The binder, a nanobody, covers a patch on a Rieske domain-containing protein from Reichenbachiella where a helix lies beside several beta strands. Hydrophobic side chains share this surface with lysines, an arginine and aspartates.

Target sequence: MTKILLFDSKGKAEKIVGLHKIVKLQIDDVRFCLTRNGENYFAFEEKCPHMSEDLSKGRINPYGEVVCPWHDYRFSLATGEETKNRCVDLKRYAVFWEEGGLYVEI

Starting nanobody: EVQLVESGGGLVQPGRSLTLSCAASGFTFSDFGMGWYRQAPGKQRELVAAITNDIAYYADSVKGRFTISRDNAKNSIYLQMNSLRPEDTALYYCAIVLMYGSRIREFDLDLYWGQGTQVTVSS

Computed backbone of the complex, before any changes:
Amino acid sequence: MTKILLFDSKGKAEKIVGLHKIVKLQIDDVRFCLTRNGENYFAFEEKCPHMSEDLSKGRINPYGEVVCPWHDYRFSLATGEETKNRCVDLKRYAVFWEEGGLYVEI
Amino acid sequence: EVQLVESGGGLVQPGRSLTLSCAASGFTFSDFGMGWYRQAPGKQRELVAAITNDIAYYADSVKGRFTISRDNAKNSIYLQMNSLRPEDTALYYCAIVLMYGSRIREFDLDLYWGQGTQVTVSS
Repeated sequence: MTKILLFDSKGKAEKIVGLHKIVKLQIDDVRFCLTRNGENYFAFEEKCPHMSEDLSKGRINPYGEVVCPWHDYRFSLATGEETKNRCVDLKRYAVFWEEGGLYVEI
Repeated sequence: EVQLVESGGGLVQPGRSLTLSCAASGFTFSDFGMGWYRQAPGKQRELVAAITNDIAYYADSVKGRFTISRDNAKNSIYLQMNSLRPEDTALYYCAIVLMYGSRIREFDLDLYWGQGTQVTVSS
């Protein structure tokens, strides 16, 4: 896994990743989604495990779940688990603050 | 709200030049890198050029022909495209990019794309 700097300040991170906005990122050949719920950041694969829908076109609900835009499958940001266990878990990437920067491990 | 508005595209003959412009608003422009991407029909979007306050990056296919510049006072970036070739035909997009340090390889942030401006190079 490779640690990659996303933002070198909280201000930049908050400006680019608006609350409950889902931003799609590409680093080299890896594409993923990044979102913010409260002060916490979450990164996950761009394609819904159910039918490969683009999760960046979904939404974040009040329960801390990303909602797939086509079939409304819901995946926990904290665990990746789909609400009814009807498909595999959503792949997530670790996101953390270190020395003032926000990093992702891919 | 972040807005990026591209302009300056058109139809030109091979060997001619164009200048693209991108006007940005809704964020502190000087804090971010900016870039130009392009997407030809049936192809994936590719980074053409990127610029921070310190350095510029160019894809190998455009080095020596294209020049990116930025004007923080006008919240704008520009792409001067010289010696245009049919292979440069694409929809060109402005974007916010993450480019840290002197690394050649840059993060590609698919955060926000305008409508794009069409560049068509043909006889």

Residues are numbered sequentially along each chain, without an antibody numbering scheme. Each design is made from the best one so far, called the parent, and compared with it. All structures and binding effects here are computed, and only experiments could confirm them.

## D108->L

D108, in the binder's CDR3 loop, only grazes target Q26 and I27. What happens when leucine replaces it?

The design ranks about the same, so the parent stays. L108 rests against target L25, while binder Y100 loses contact with target F7, and the gain and loss may cancel.

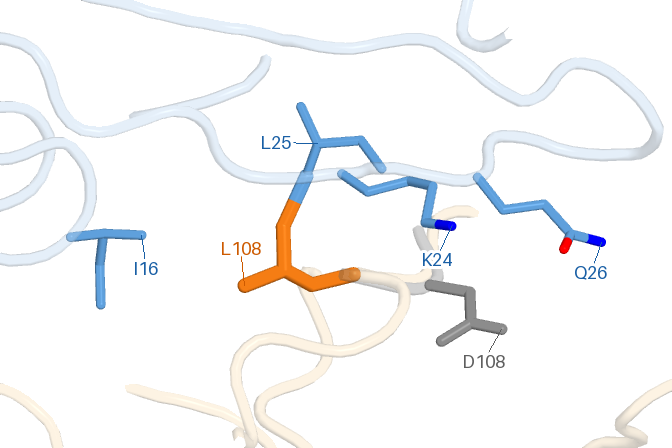
D108->L is shown with the old side chain in gray, the new one in orange and target I16, K24, L25 and Q26 in blue. Here and below, any dashes link polar atoms that lie close in one sampled model; the discussion ignores those that don't recur across predictions.

## L109->F

Next along CDR3, L109 lies against target L25. Does a larger, aromatic side chain make a difference?

Predicted binding is essentially unchanged, and leucine stays. F109 meets the same L25, and binder R105 loses its salt bridge to target D28. Extra hydrophobic bulk seems to offer little here.

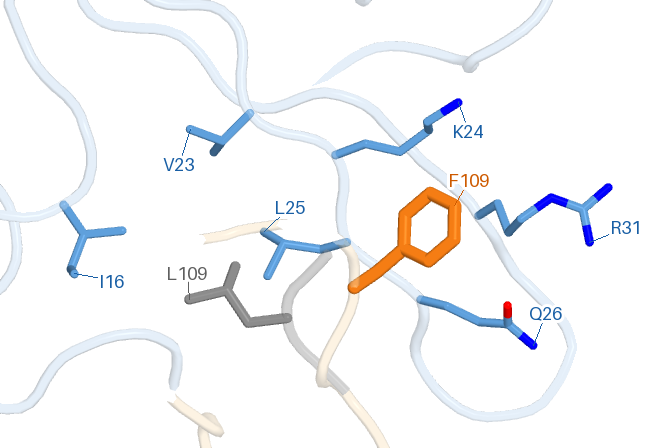
L109->F is shown with target I16, V23, K24, L25, Q26 and R31.

## F107->I + D108->L

Binder F107 has no stable contact with the target, and D108 only brushes target Q26 and I27. How do isoleucine and leucine fare in their places?

The modelled interface improves, and this design becomes the parent. I107 nestles against target I4, L6 and I27, while L108 leans on target Q26 and forms a backbone hydrogen bond with it. Binder Y112 gains a hydrogen bond to target K21, though CDR1 gives up contacts with target K12 and K15. Since D108->L alone changes little, I107 probably matters, perhaps with help from L108.

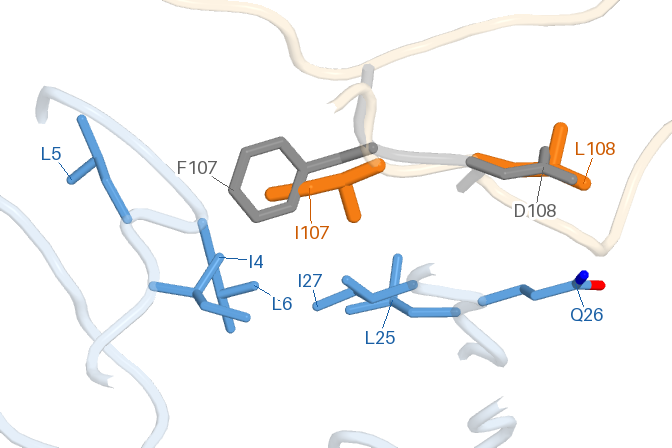
F107->I + D108->L appears with target I4, L5, L6, L25, Q26 and I27.

## R103->N + D110->E

In CDR3, R103 makes no lasting target contact, whereas D110 pairs with the backbone of target K24 and forms a salt bridge with target R31. What comes of neutralizing the first and lengthening the second?

The pair is predicted to weaken binding and is dropped. N103 remains unengaged, and E110 keeps the aspartate's interactions while also pressing on K24. Binder D31 regains a backbone hydrogen bond to target K12, but binder L108 loses its packing against target Q26. These contacts do not clearly explain the decline, and neither mutation can be singled out.

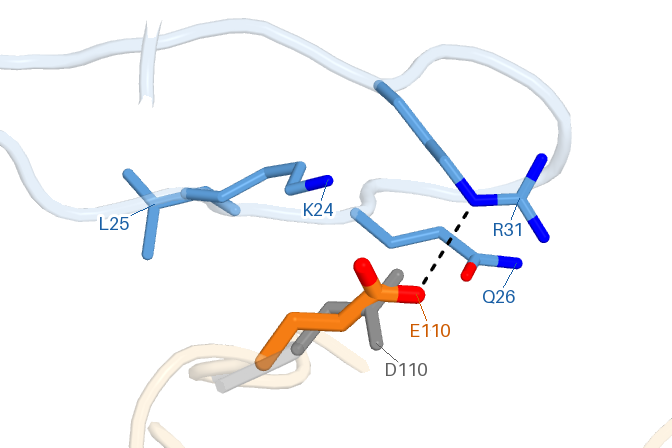
D110->E is shown beside target K24, L25, Q26 and R31.

## L108->V

Binder L108 rests on target Q26, and their backbones share a hydrogen bond. What is the effect of a shorter, beta-branched side chain?

Valine ranks lower, so leucine is retained. V108 keeps both interactions, leaving the cause unclear, although it may cover Q26 less fully.

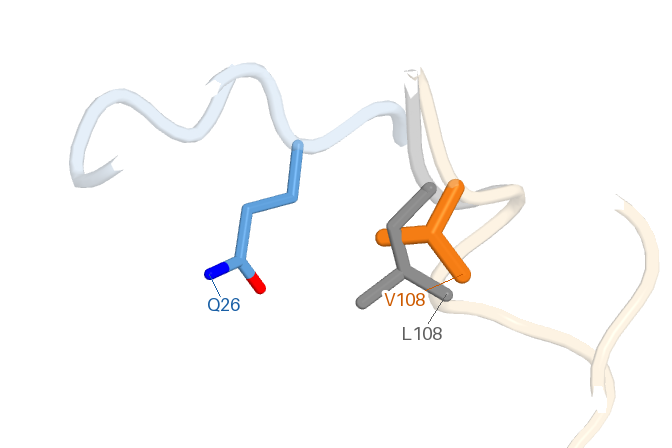
L108->V is shown next to target Q26.

## L98->N

Near the start of CDR3, L98 sits against target L6 and F7. How does asparagine, similar in size but polar, compare?

It is predicted to diminish binding sharply, and the parent stays. The binder can no longer be placed on the target with confidence, so there are no new contacts to interpret. A plausible cause is the cost of stripping water from an amide to set it against hydrophobic side chains.

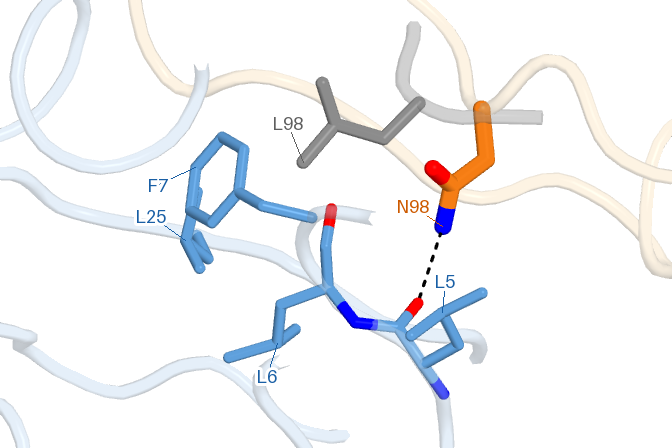
L98->N appears with target L5, L6, F7 and L25.

## L109->N

In the current parent, L109 touches target I16 and L25. What does the same leucine-to-asparagine exchange do here?

This design is predicted to bind far more tightly and becomes the parent. N109 hydrogen-bonds to the backbone of target I22 and K24 and lies against target V23. The pose shifts: CDR1 regains contact with target K15, binder Y100 moves its hydrogen bond from the backbone of target L6 to that of D8, and binder I107 leaves target I4 and I27. The amide probably succeeds by satisfying exposed backbone groups, which neither a leucine nor a phenylalanine side chain can do.

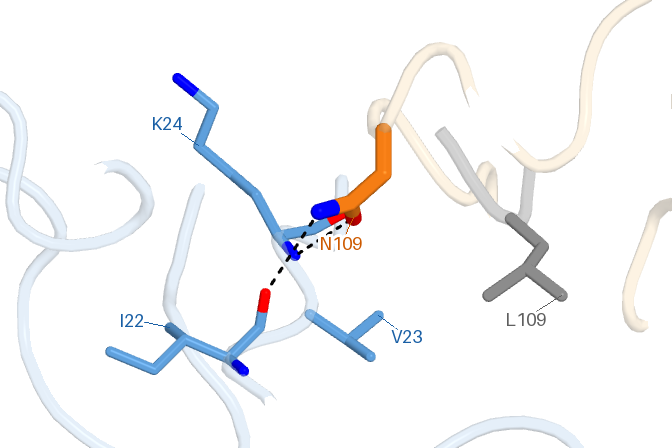
L109->N is shown with target I22, V23 and K24, the old binder laid onto the new pose.

## Y112->L

At the end of CDR3, Y112 covers target I16 and hydrogen-bonds to its backbone. How does the interface respond to leucine?

The modelled interface deteriorates, and the mutation is set aside. L112 scarcely reaches I16, although binder I96 now touches that residue. Losing the ring's packing, the hydrogen bond or both could be responsible.

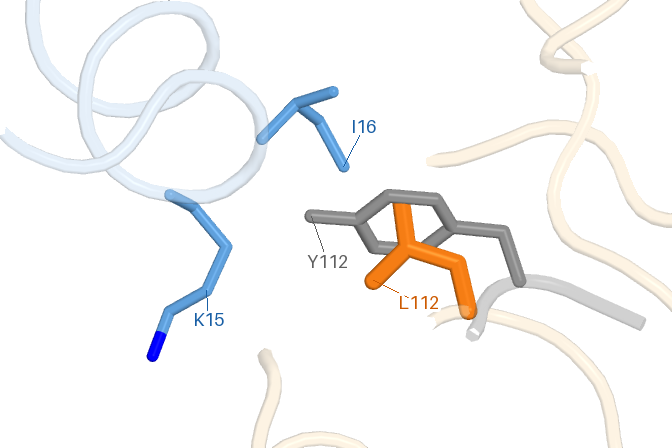
Y112->L is shown near target K15 and I16.

## I107->V

Since the pose shifted, binder I107 lies against target I16 and L25. Does removing a single carbon matter?

The design is predicted to bind more weakly, so isoleucine stays. V107 keeps L25 but loses I16, suggesting that valine is too short to span the gap between strand and helix.

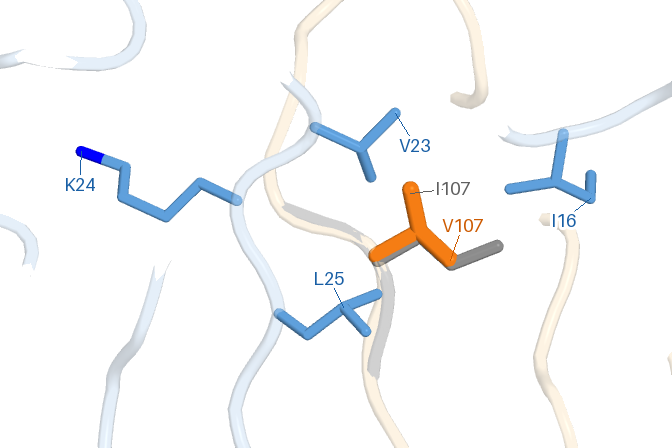
I107->V appears with target I16, V23, K24 and L25.

## Y112->F

Binder Y112 still meets target I16 through both ring and hydroxyl. What if only the hydroxyl is removed?

The mutation is predicted to strengthen binding and is carried forward. F112 stays against I16 without the hydrogen bond. Together with the leucine result, this points to the ring as the useful part, while the hydroxyl's bond may not repay the cost of shedding water.

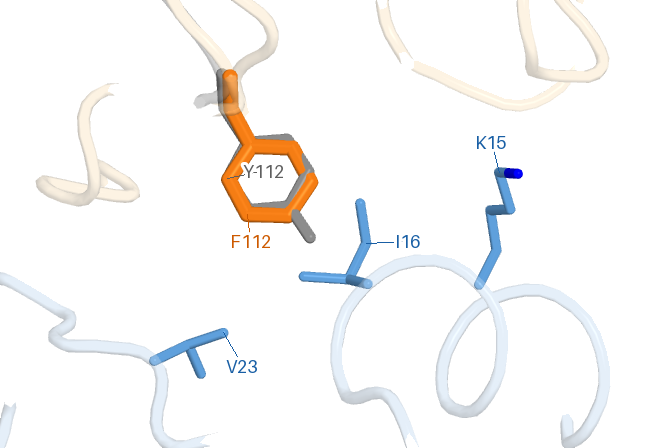
Y112->F is shown with target K15, I16 and V23.

## D31->E

In CDR1, D31 leans on K12 of the target helix. What does a longer acidic side chain do beside this lysine?

The ranking hardly moves, and aspartate remains. E31 keeps the contact and adds a backbone hydrogen bond to K12, but forms no salt bridge, so the extra reach apparently counts for little.

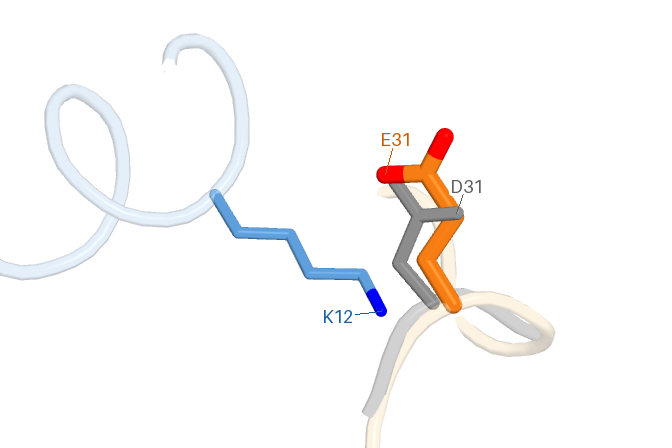
D31->E is shown beside target K12.

## R105->T

Binder R105, in CDR3, hydrogen-bonds to the backbone of target L5 and touches target I27. How does small, uncharged threonine compare?

It ranks higher, giving a new parent. T105 settles against target L25 and I27, and binder R103 comes into contact with target I4. A compact side chain with a methyl group may suit this hydrophobic spot better than a long, charged one, even without the hydrogen bond.

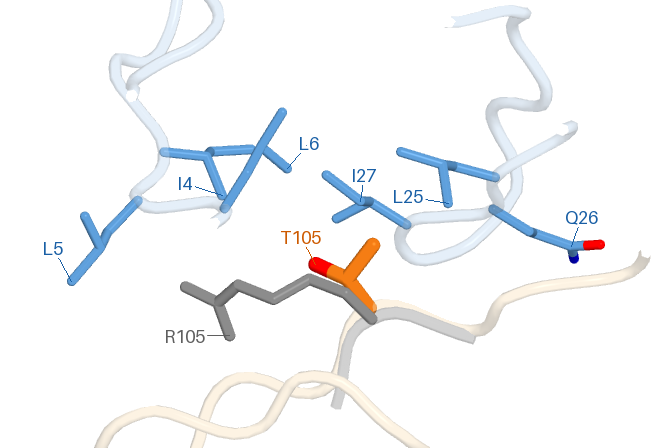
R105->T appears with target I4, L5, L6, L25, Q26 and I27.

## I104->L

Binder I104 only skims target Q26 and I27. Does moving its branch point change anything?

The modelled interface is about as good as before, and the parent is kept. L104 is just as peripheral, which probably explains why its shape matters so little.

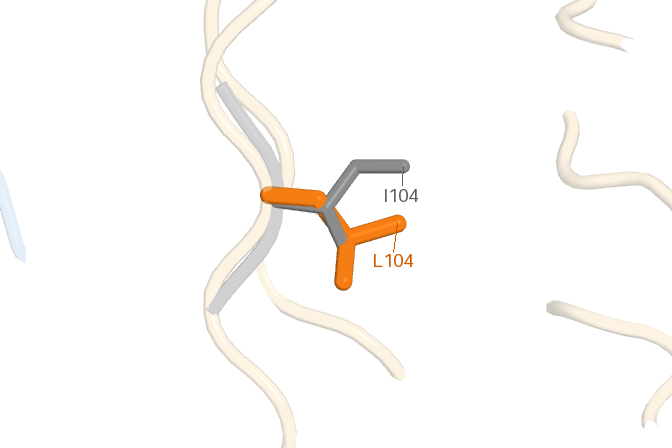
I104->L is shown with no target residue close enough to be drawn.

## I107->E

Binder I107 bridges target I16 and L25, not far from target K24. What happens with a negatively charged side chain here?

The design ranks far lower and is discarded. E107 holds on to L25 but loses I16 and makes no salt bridge. New contacts from binder D31 to target K12 and from binder R103 to target I27 do not compensate. The likely penalty is a carboxylate left without a partner on a hydrophobic surface.

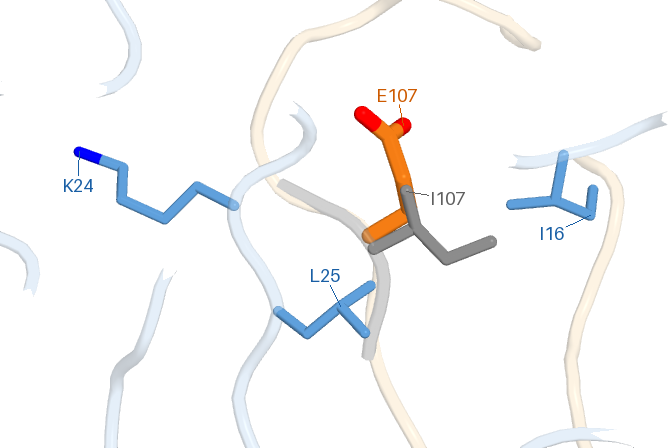
I107->E is shown with target I16, K24 and L25.

## L98->R + I107->F

Binder L98 now rests on target F7, and binder I107 on target I16 and L25. What follows when both grow, one becoming charged and the other aromatic?

Together they are predicted to weaken binding greatly, and neither is kept. R98 still touches F7 and forms a salt bridge with target D8, but sits near the positive charge of target K12. F107 reaches F7 as well as I16 and L25, and binder R103 and L108 also gain contacts. Charge repulsion, crowding or both may outweigh these gains, and the two mutations cannot be judged separately.

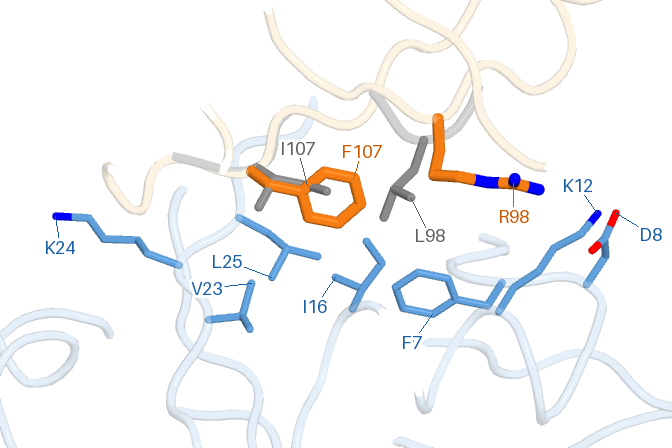
L98->R + I107->F appears with target F7, D8, K12, I16, V23, K24 and L25.

## R103->S

Binder R103 lies against target I4. What is the effect of trimming it to serine?

Predicted binding stays much the same, so arginine remains. S103 hardly reaches I4, which suggests that this contact contributes little.

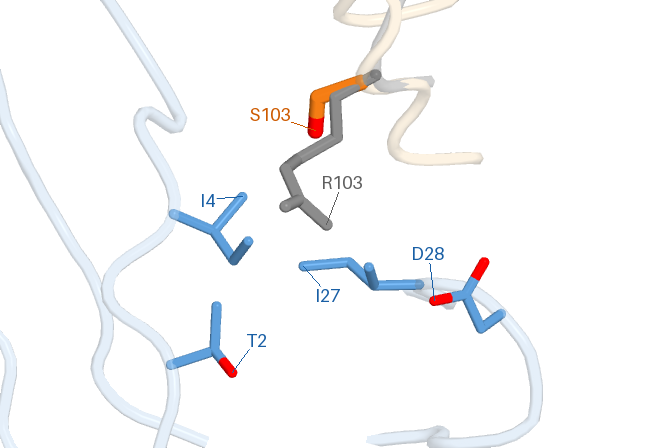
R103->S is shown with target T2, I4, I27 and D28.

## L98->V

The parent's L98 still contacts target F7. How does a smaller hydrophobic residue fare?

Valine ranks about level with leucine, and the parent is unchanged. V98 keeps the F7 contact, and binder R103 picks up target I27. Set beside the asparagine and arginine designs, this suggests that nonpolar character matters more here than exact length.

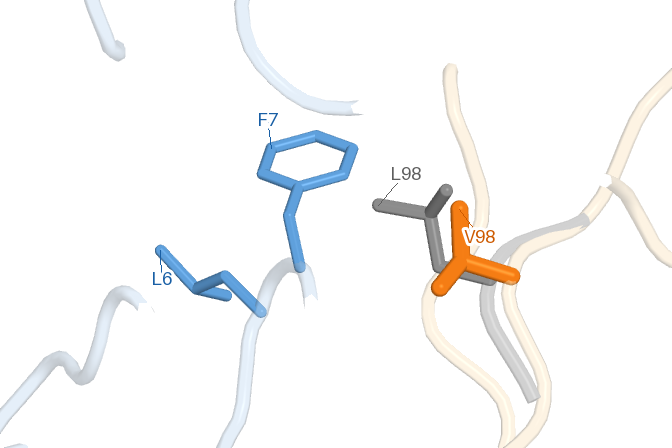
L98->V is shown beside target L6 and F7.

## F27->Y

In CDR1, F27 lies along target K15. Does adding a hydroxyl to this ring matter?

There is no appreciable change in predicted binding, and phenylalanine stays. Y27 makes the same contact, so the shared ring probably does the work.

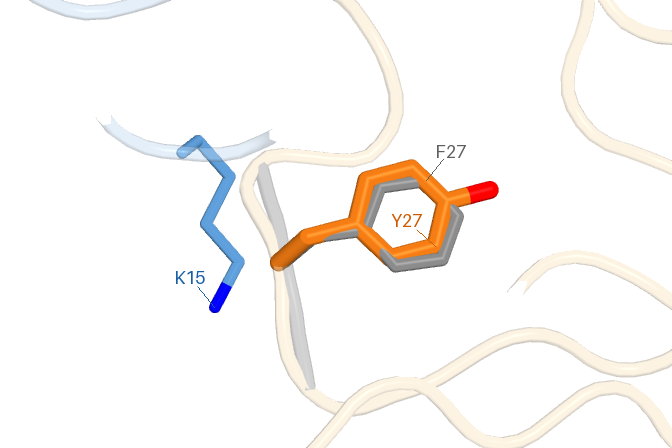
F27->Y is shown next to target K15.

## L108->A + N109->V

Binder L108 now pairs with the backbone of target K24 and touches target K24, Q26 and R31. Its neighbour N109 bonds to the backbone of target I22 and K24 and rests on V23. What do two small nonpolar residues do in their places?

The modelled interface deteriorates severely, and the parent stands. A108 only grazes target L25 and Q26, and V109 is similarly loose near target I16, K24 and L25. Binder Y100 returns its hydrogen bond from target D8 to L6, while binder D31 and I96 gain contacts with the target helix. Losing the hydrogen bonds along the strand is a likely cause, though the lost leucine packing may share the blame.

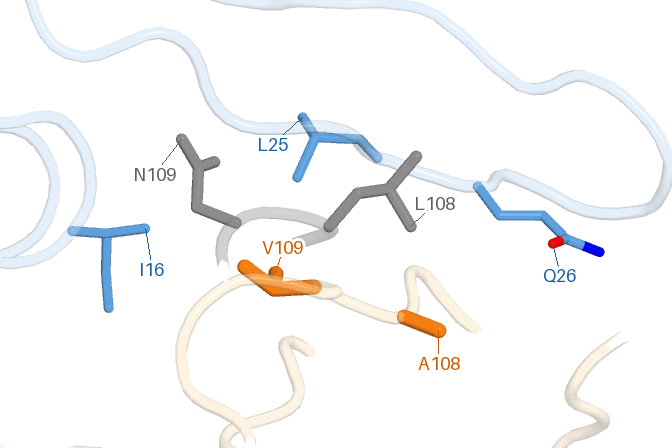
L108->A + N109->V is shown with target I16, L25 and Q26, the old binder laid onto the new pose.

## What this target wants

The best design overall carries R105->T + F107->I + D108->L + L109->N + Y112->F. Its interface is modelled with confidence, and it is predicted to bind far more tightly than the starting nanobody.

Its sequence: EVQLVESGGGLVQPGRSLTLSCAASGFTFSDFGMGWYRQAPGKQRELVAAITNDIAYYADSVKGRFTISRDNAKNSIYLQMNSLRPEDTALYYCAIVLMYGSRITEILNDLFWGQGTQVTVSS

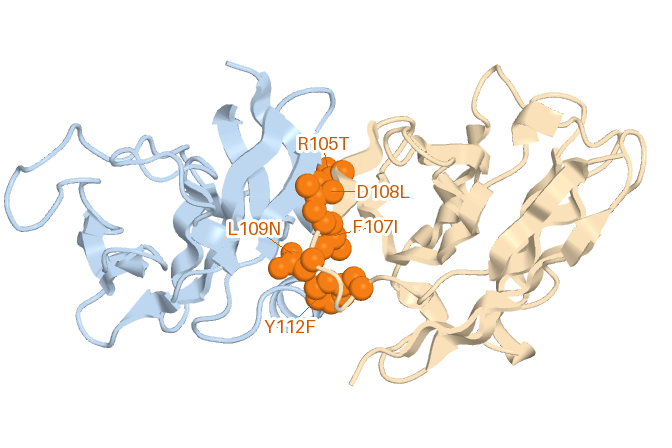
The whole final complex is shown with the target in pale blue, the binder in pale orange and the side chains that differ from the start as orange spheres.

The predictions favor a CDR3 that runs along the target's strand, with the backbones of binder E106 and L108 pairing with target Q26 and K24. Asparagine at binder position 109 extends this hydrogen bonding to target I22, and leucine is preferred to valine at 108.

Beside that polar seam, they favor well-fitted hydrophobic contacts: isoleucine at 107 spanning target I16 and L25, phenylalanine at 112 on target I16, compact threonine at 105 against target L25 and I27, and leucine or valine at 98 on target F7. Binder Y100 covers target L5 to D8, and binder F32 lies on the helix, though neither is varied here. Binder positions 27, 31, 103 and 104 tolerate the single mutations tried.

The predictions argue against a polar residue at binder position 98, a shorter or charged one at 107, and loss of the ring at 112. They also disfavor enlarging 98 and 107 together, or replacing both L108 and N109 with small nonpolar residues.